Reading a nanobody interface on a bacterial 3-oxoacyl-ACP reductase, one change at a time

The target is 3-oxoacyl-ACP reductase from Actinomycetes, an enzyme of fatty acid synthesis; the chain shown may be one domain of it. The binder is a nanobody of 121 residues. Residues are numbered sequentially along each chain.

Target sequence: MTENPDTSGTTAEKTAGEGRVAVVSGGSRGLGRVLVERLLADGWHVATFSRSASDFVTEAMAAHPGSFHWEAVDLGEPETARTFVRNVHRVFGRLDLLVNNAGIVREELLFTMPPKAIESLITANLVAPIMLTQACARVMTRQGGGAIVNISSINAVRGYRGVSVYAAAKAGLDGFTRSLARELGGHGIRVNSVVPGYFDSAMTAEMPAASRARIERRTPLGRLAAADDVADAVLYLSSPRAEFVTGQSMVIDGGLTC

Starting nanobody: QVQLVESGGGLVQAGGSLRLSCAASGRTDGITGMGWFRQAPGKEREFVAVVILSSGRTDYAHSVKGRFTISRDNAKNTVYLQMNSLKPEDTAVYYCAVARVTSGRRLEAYWGQGTQVTVSS

Computed backbone of the complex, before any changes:
């Protein structure tokens, strides 16, 4: 805190979260942004991070100054998770939901992938979520409850060319879900994965029309998901209606991989 | 350390117009957005309008959309709120606000001291 007694401005005060405090990793764009928007609209206090403050992050702060928190965090430095979670707890007073959404993707054949890219993919998509979960679970255990949702990928359950390291990380995250659910169940903490297929995003917007049409034809529900289709599953698993659901992976791909 | 100086408030008849301005000075590095909030007697402070510095994009509360226009002079770190077709329910203290990424790498919101706008019927 860099306060100066001569400043004319005053900082906006955060309010305590009344049983509805969420951390969403990577909430500045894509699915993360949709999740942050949905949670704030439902009256949650939301903390998120990204490498830099996007336009959305500024908009969210303008709309929700007492109930929105953002920090610059680099997934390549996963040890900073403890500090981020401590700050969230300090400003909101509790933590009830963690959504591990942040990650990076790199499509490249294994033979050409640099060793540093391999390390970055595993760190960002697996190590960072694990360390963030460790920090969040400590808070939830003291409170006697919580929910954790890990965003995986159908690439973890059906092979695709050029995503082997990413798929390894996401499959690892699904294994983490199952094992951690057994550890935390006695503390009233549920742990589940959402496994999205293709959904509308900046990345799929660049997809050739023929490729998109092929996916739509092979998908029983006949379309790519909207980000809201994936968010609905996350919010369900986060809710009291899923109170007996833990250790599970819920595939949201319109039947593509069934 | 960001300093915010509002001006332009006053008394106006319903249907009239006012233009608010706010100059930011001091520690202005890391400002990502500038905007306005308002607080009527007995109510919580509410969002009015924001302009995003990187893109110039604007956003408004539903209650003022179409009547209020926010704009910014990038060279002067100054934000304006043109308020047209004013209604008695627009009566409030209007606060200049900035969102700034601090040296601790957190986004914080800051308020000015406020300027009174009173709309008589």
């Amino acid at each position: 805190m860099t306060e100066n007694p001569d400043t004319s401005g005053t900082t906006a005060e955060k309010t305590a979260g009344e049983g509805r405090v969420a951390v969403v990793s990577g909430g500045s764009r894509g699915l993360g942004r949709v999740l942050v928007e949905r949670l704030l609209a439902d009256g949650w206090h939301v903390a998120t991070f990204s490498r830099s403050a996007s336009d959305f992050v500024t908009e969210a702060m303008a709309a929700h100054p007492g109930s929105f928190h953002w920090e610059a965090v680099d997934l390549g430095e996963p040890e900073t998770a403890r500090t981020f979670v401590r700050n969230v707890h300090r400003v909101f007073g509790r933590l009830d939901l963690l959504v591990n959404n942040a990650g990076i993707v790199r499509e490249e054949l294994l033979f050409t992938m640099p060793p540093k890219a391999i390390e970055s993919l595993i760190t960002a998509n697996l190590v960072a979520p694990i360390m963030l979960t460790q920090a969040c679970a400590r808070v939830m255990t003291r409170q006697g409850g919580g929910a954790i949702v890990n965003i995986s990928s159908i690439n973890a359950v059906r092979g695709y060319r050029g995503v082997s390291v990413y798929a390894a990380a996401k499959a690892g995250l699904d294994g983490f879900t199952r094992s951690l659910a057994r550890e935390l169940g006695g503390h009233g903490i549920r742990v589940n994965s959402v496994v999205p297929g293709y959904f509308d995003s900046a990345m799929t917007a660049e997809m050739p029309a023929a490729s998109r049409a092929r996916i739509e034809r092979r998908t029983p529900l006949g379309r790519l998901a909207a980000a809201d289709d994936v968010a609905d599953a996350v919010l369900y698993l986060s809710s009291p209606r899923a109170e007996f659901v833990t250790g599970q992976s819920m595939v949201i791909d319109g039947g593509l991989t069934c | 350390q960001v300093q915010l100086v509002e001006s332009g408030g006053g008394l106006v008849q319903a249907g009239g117009s006012l233009r608010l301005s706010c100059a930011a000075s001091g520690r202005t590095d890391g400002i990502t957005g500038m905007g306005w909030f308002r607080q009527a007697p007995g109510k919580e402070r509410e969002f009015v309008a924001v302009v995003i510095l990187s893109s110039g994009r604007t956003d408004y509360a539903h209650s003022v959309k179409g009547r209020f226009t926010i704009s910014r002079d990038n060279a002067k770190n100054t934000v304006y709120l043109q308020m047209n077709s004013l209604k008695p329910e627009d009566t409030a203290v209007y606060y200049c606000a900035v969102a700034r990424v601090t040296s601790g790498r957190r986004l914080e919101a800051y308020w000015g001291q406020g300027t009174q706008v009173t709309v008589s019927s």

Every structure and outcome below is computed, not measured, so experiments could show different binding effects.

The modelled starting design sits on a mixed surface. Target helices supply acids (D55, E59) and a greasy patch (M61, A62), strands supply T10, W70 and A72, and loops supply S8, A12 and P65. The nanobody's CDR3 runs along the strands, pairing backbone to backbone with G9, T10, A12, W70 and A72. Its CDR2 faces the acids: S54 and S55 hydrogen-bond to D55, and R57 forms a salt bridge with E59. Framework residues F37 and F47 pack on A62. Each step below alters the running best, which at first is this starting design.

Step 1. The change is I52K/A109F. In CDR2, I52 packs on D55, T58 and E59. In CDR3, A109 packs on M61 and pairs through its backbone with A12. What is the binding consequence for the target?

Prediction: much reduced binding, so the running best stays. The model finds no trustworthy placement for this variant, so its new contacts cannot be read. A likely reason is size: phenylalanine is far bulkier than the alanine it replaces. Lysine could in principle attract the nearby acids, but any such benefit does not show.

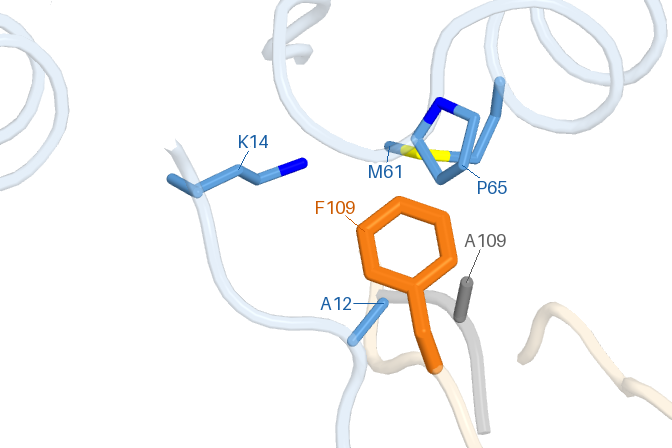
Close-up of A109F laid onto the earlier design's pose, with the old side chain gray, the new one orange and target residues A12, K14, M61 and P65 blue. Each close-up shows one of several predicted models, with close polar atoms joined by dashes; a bond that most other predictions lack is treated as absent in the text.

Step 2. The change is S55K/R105W. The CDR2 residue S55 hydrogen-bonds to D55 of the target. The CDR3 residue R105 packs on A72 and also pairs with it backbone to backbone. What is the net effect on binding when the running best is altered this way?

Prediction: a large net loss in binding, and the running best is kept. Again no reliable pose emerges. Lysine is longer than serine, and tryptophan is large and rigid beside small A72, so poor fit is a plausible cause, though the pair cannot be split into separate effects.

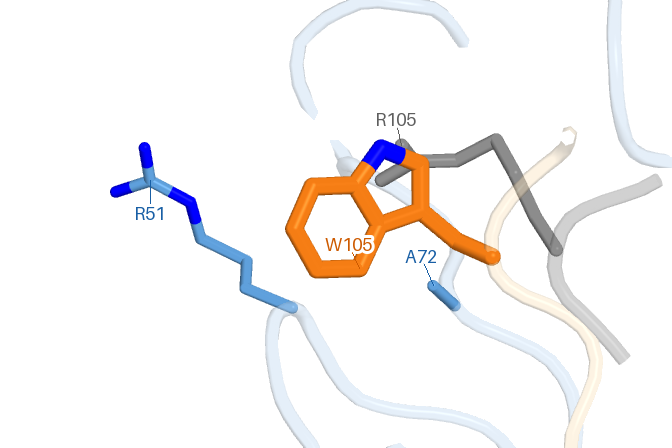
Close-up of R105W, with target residues R51 and A72 drawn.

Step 3. The change is I52Y/R105Y. I52 still packs on D55, T58 and E59, and R105 still pairs with and packs on A72. Would two tyrosines help or hurt the interaction with the target?

Prediction: hurt, and badly; the running best does not move. The modelled complex has no dependable arrangement to inspect. Both replacements bring in a broad aromatic ring, which may suit neither place, but the test does not say which one matters more.

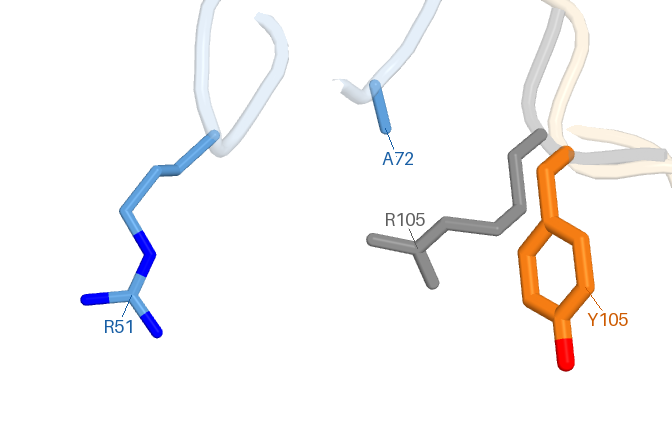
Close-up of R105Y laid onto the earlier design's pose, with target residues R51 and A72 drawn.

Step 4. The change is R27K/Y110W. R27, in CDR1, has no steady contact with the target. Y110, late in CDR3, packs on T11. How does the change alter binding?

Prediction: it is expected to erode binding severely, and the running best carries on unchanged. No confident geometry is available for either new residue. R27K keeps the positive charge at a position away from the contacts, so the bulkier tryptophan is the likelier suspect, but this remains an inference from a joint change.

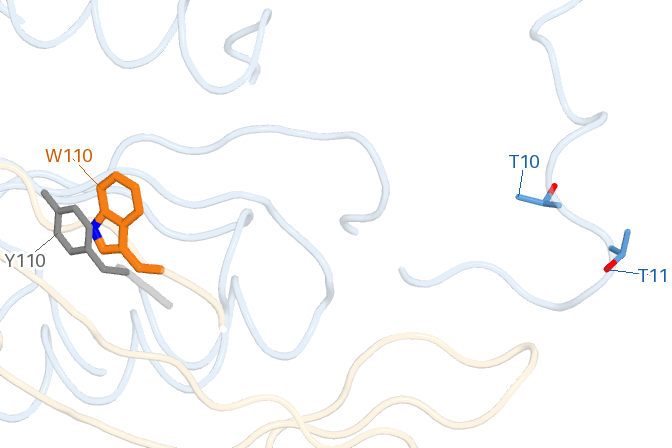
Close-up of Y110W, with target residues T10 and T11 drawn.

Step 5. The change is T32P, made alone. T32, in CDR1, packs on T58 of the target and hydrogen-bonds to it. What happens to predicted affinity?

Prediction: predicted affinity falls steeply, and the running best stands. The model cannot place the variant with confidence. Proline lacks threonine's hydroxyl and restricts the backbone, and either trait might disturb this loop.

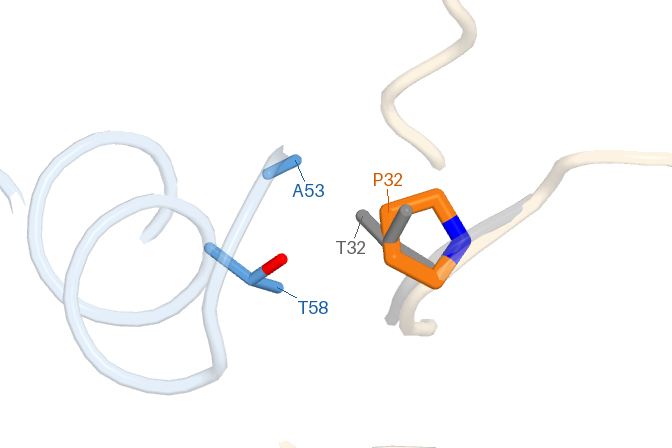
Close-up of T32P laid onto the earlier design's pose, with target residues A53 and T58 drawn.

Step 6. The change is V50Q/I52Q. These CDR2 neighbours both offer greasy side chains: V50 packs on A62, and I52 on D55, T58 and E59. In which direction does binding to the target move?

Prediction: sharply downward; binding is expected to deteriorate, and the running best is retained. No settled pose exists to show what the glutamines touch. Glutamine is polar where valine and isoleucine are not, so lost hydrophobic packing is a reasonable explanation.

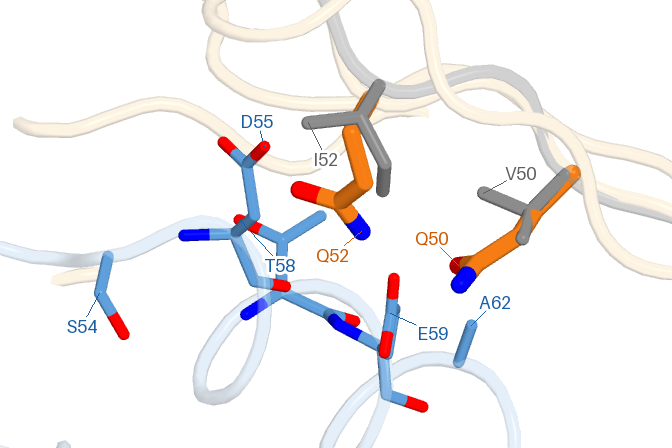
Close-up of V50Q/I52Q laid onto the earlier design's pose, with target residues S54, D55, T58, E59 and A62 drawn.

Step 7. The change is A99Y/R105G. A99, in CDR3, makes only slight contact with T58. R105 pairs with A72 through its backbone and packs on it through its side chain. What is the binding consequence for the target?

Prediction: enhanced binding, by a clear margin, and the variant becomes the running best. Y99 now packs on T58, M61 and A62, while G105 keeps the backbone pairing with A72. The pose shifts, and W111 loses its pairing with T10 and its packing on A12 and P65. The new aromatic packing probably helps, though the two changes are not tested apart.

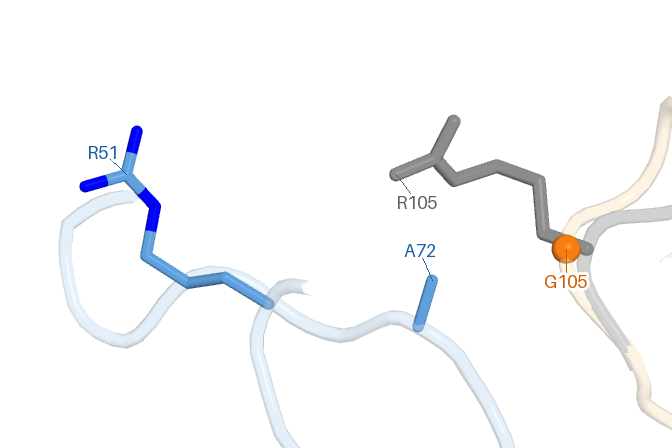
Close-up of R105G, with target residues R51 and A72 drawn.

Step 8. The change is T32P/Y99F, made on the new running best. T32 packs on and hydrogen-bonds to T58; Y99 packs on T58, M61 and A62. What is the net effect on binding?

Prediction: a large net loss in binding, so the running best remains as it was. This time the contacts are readable. P32 still packs on T58 but has no hydrogen bond, F99 keeps M61 and A62 but not T58, and the pose moves. Phenylalanine is tyrosine without its hydroxyl, so less polar contact near T58 may contribute.

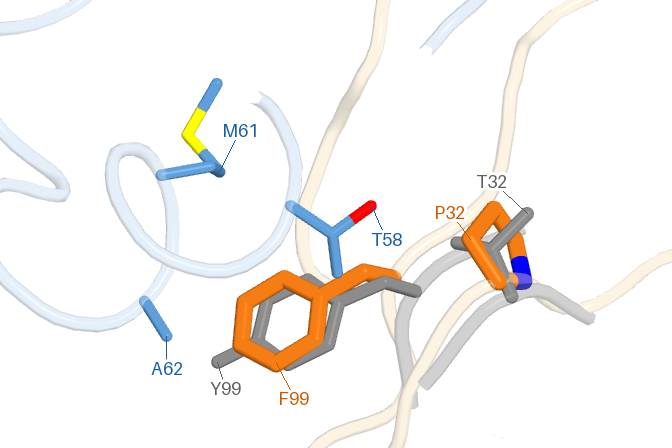
Close-up of T32P/Y99F with the old binder laid onto the new pose and target residues T58, M61 and A62 drawn.

Step 9. The change is R57N. In CDR2, R57 forms a salt bridge with E59 of the target. Would trading it for a shorter, uncharged side chain help or hurt the interaction?

Prediction: help, clearly, and the variant is carried forward as the running best. N57 makes only light contact with D55 and E59, and the pose shifts. The listed contacts do not explain the gain, since a salt bridge disappears and nothing obvious takes its place.

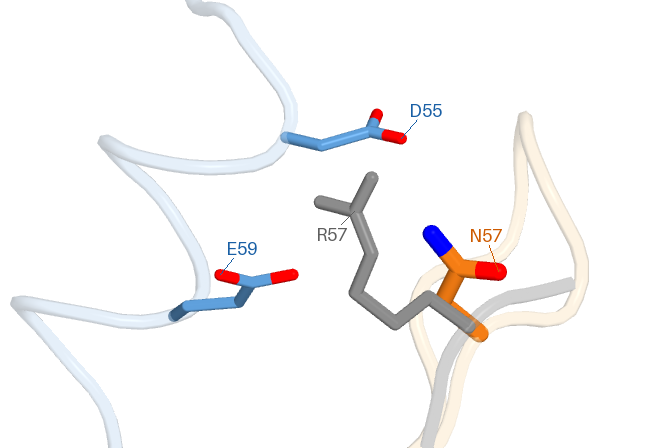
Close-up of R57N, with target residues D55 and E59 drawn.

Step 10. The change is Y99V/R106K. Y99 packs on T58, M61 and A62. R106 packs on E71 but lies near R90, a like charge. How does the change alter binding to the target?

Prediction: it is expected to erode binding, plainly though not drastically, and the running best holds its place. V99 reaches the same three residues, and K106 keeps both the packing on E71 and the awkward closeness to R90. F47 even gains A63, and E108 gains T11, while the binder's D59 comes near E59, another like charge. Valine's smaller, non-aromatic surface may be the weakness, but the contacts give no firm answer.

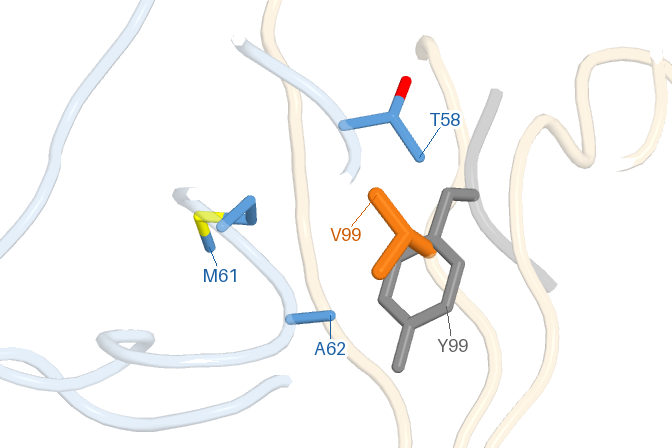
Close-up of Y99V, with target residues T58, M61 and A62 drawn.

Step 11. The change is T32I/V101I. T32 packs on and hydrogen-bonds to T58, and V101, in CDR3, packs on W70. What happens to predicted affinity?

Prediction: predicted affinity rises clearly, and this variant is the new running best. I32 only grazes A53 and T58, while I101 still packs on W70. Elsewhere N57 gains a hydrogen bond to D55 as S54 loses its own, F47 adds packing on A63, and D59 sits near E59. Isoleucine's larger greasy side chain may suit W70, but the credit cannot be divided.

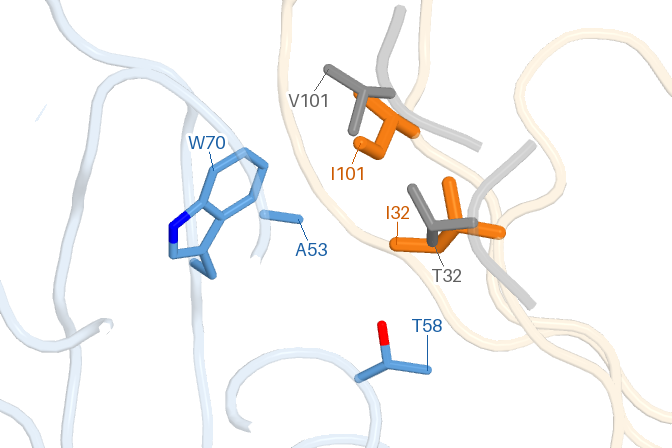
Close-up of T32I/V101I, with target residues A53, T58 and W70 drawn.

Step 12. The change is Y110H. In the running best, Y110 packs on G9, T10 and T11 of the target. In which direction does binding move?

Prediction: no directional change is expected, and the running best is not replaced. H110 has no steady contact, the pose shifts, and the backbone pairings of A109 with A12 and W111 with T10 go, as does W111's packing on A12. Why such losses leave the outcome level is not explained by the contacts.

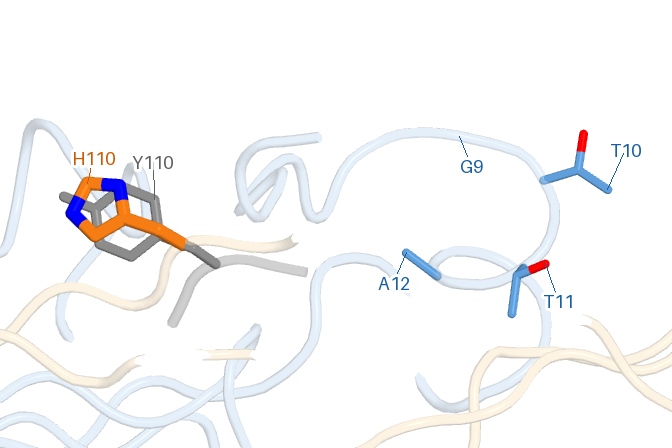
Close-up of Y110H, with target residues G9, T10, T11 and A12 drawn.

Step 13. The change is G33P/I101V. G33, in CDR1, lightly touches T58, and I101 packs on W70. What is the binding consequence for the target?

Prediction: strongly reduced binding, leaving the running best in place. The variant has no pose firm enough to interpret. I101V only restores a residue carried earlier, so proline in place of flexible glycine is the likelier cause, though the two are not separated.

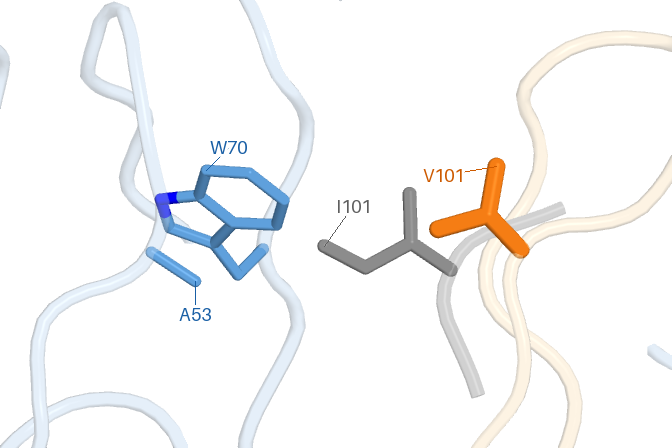
Close-up of I101V laid onto the earlier design's pose, with target residues A53 and W70 drawn.

Step 14. The change is L107Q. In CDR3, L107 packs on V57, M61 and W70 and pairs with W70 backbone to backbone. What is the net effect on binding?

Prediction: a large net loss in binding; the running best stays. Q107 packs on M61 and H69, and its side chain hydrogen-bonds to the backbone of W70. V50 gains E59, but A109 loses A12, and W111 loses T10 and A12. A polar side chain probably fits this greasy pocket poorly, and here a single change carries the whole effect.

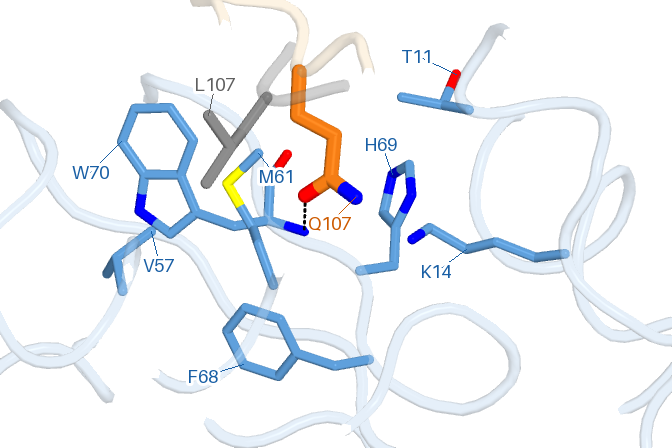
Close-up of L107Q, with target residues T11, K14, V57, M61, F68, H69 and W70 drawn.

Step 15. The change is S103R. S103, in CDR3, has no steady contact with the target. Would a long, positive side chain here help or hurt?

Prediction: neither, really; binding is expected to stay about level, and the running best is unchanged. R103 finds no steady contact either, which fits the flat outcome.

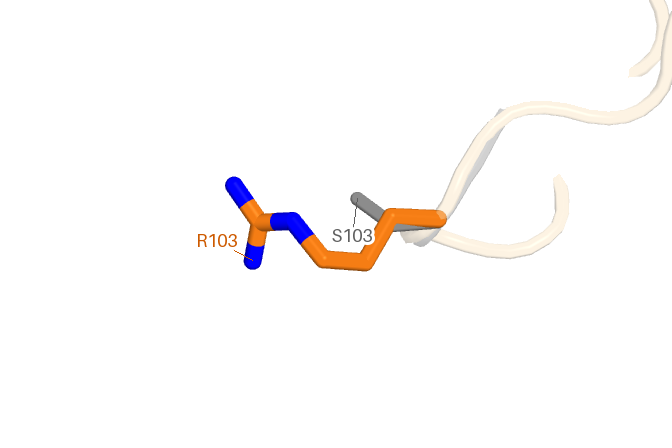
Close-up of S103R, with no target residue near enough to be drawn.

Step 16. The change is I52R/D59N. I52 packs on D55, T58 and E59, while the binder's D59 lies close to the target's E59, like charge near like. How does the change alter binding?

Prediction: it is expected to erode binding heavily, and the running best survives. No credible pose is found. Removing D59's charge might have eased repulsion, yet no benefit appears; swapping greasy I52 for a long, charged side chain is a plausible cause.

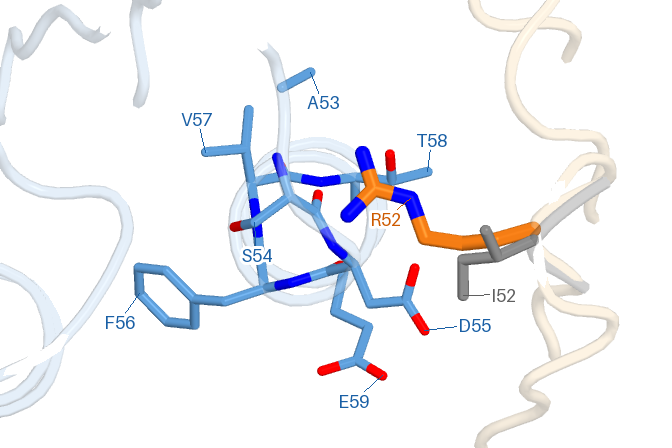
Close-up of I52R laid onto the earlier design's pose, with target residues A53, S54, D55, F56, V57, T58 and E59 drawn.

The overall best is therefore the design from step 11, which carries T32I, R57N, A99Y, V101I and R105G. It is predicted to bind far better than the start.

Final nanobody: QVQLVESGGGLVQAGGSLRLSCAASGRTDGIIGMGWFRQAPGKEREFVAVVILSSGNTDYAHSVKGRFTISRDNAKNTVYLQMNSLKPEDTAVYYCAVYRITSGGRLEAYWGQGTQVTVSS

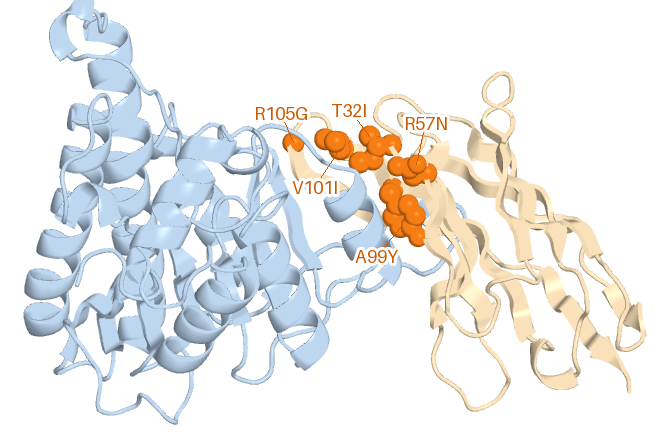
The whole final complex, target pale blue and binder pale orange, with the side chains that differ from the start as orange spheres.

What does this target want from a binder? The predictions favor a greasy core flanked by backbone pairing. The clearest lesson is position 107: leucine packs against V57, M61 and W70, and glutamine alone costs a great deal. Position 52 seems to want isoleucine beside D55, T58 and E59. Lysine, tyrosine, glutamine and arginine all accompany large losses there, though always with a second change.

Position 99 favors tyrosine over T58, M61 and A62; phenylalanine and valine both accompany losses, again in pairs. Position 101 suits an aliphatic side chain against W70, with isoleucine perhaps ahead of valine. At position 105, glycine keeps the backbone pairing with A72 and appears in a better design, whereas tryptophan and tyrosine appear only in poor ones, so small looks safer than bulky.

Near the acids, opposite charge is no guarantee: N57 is predicted to beat R57 despite the lost salt bridge. At position 32, proline is best avoided, while isoleucine is acceptable, at least alongside I101. Position 110 tolerates histidine, but tryptophan is doubtful. Position 103 lies away from the target, so changes there are expected to matter little.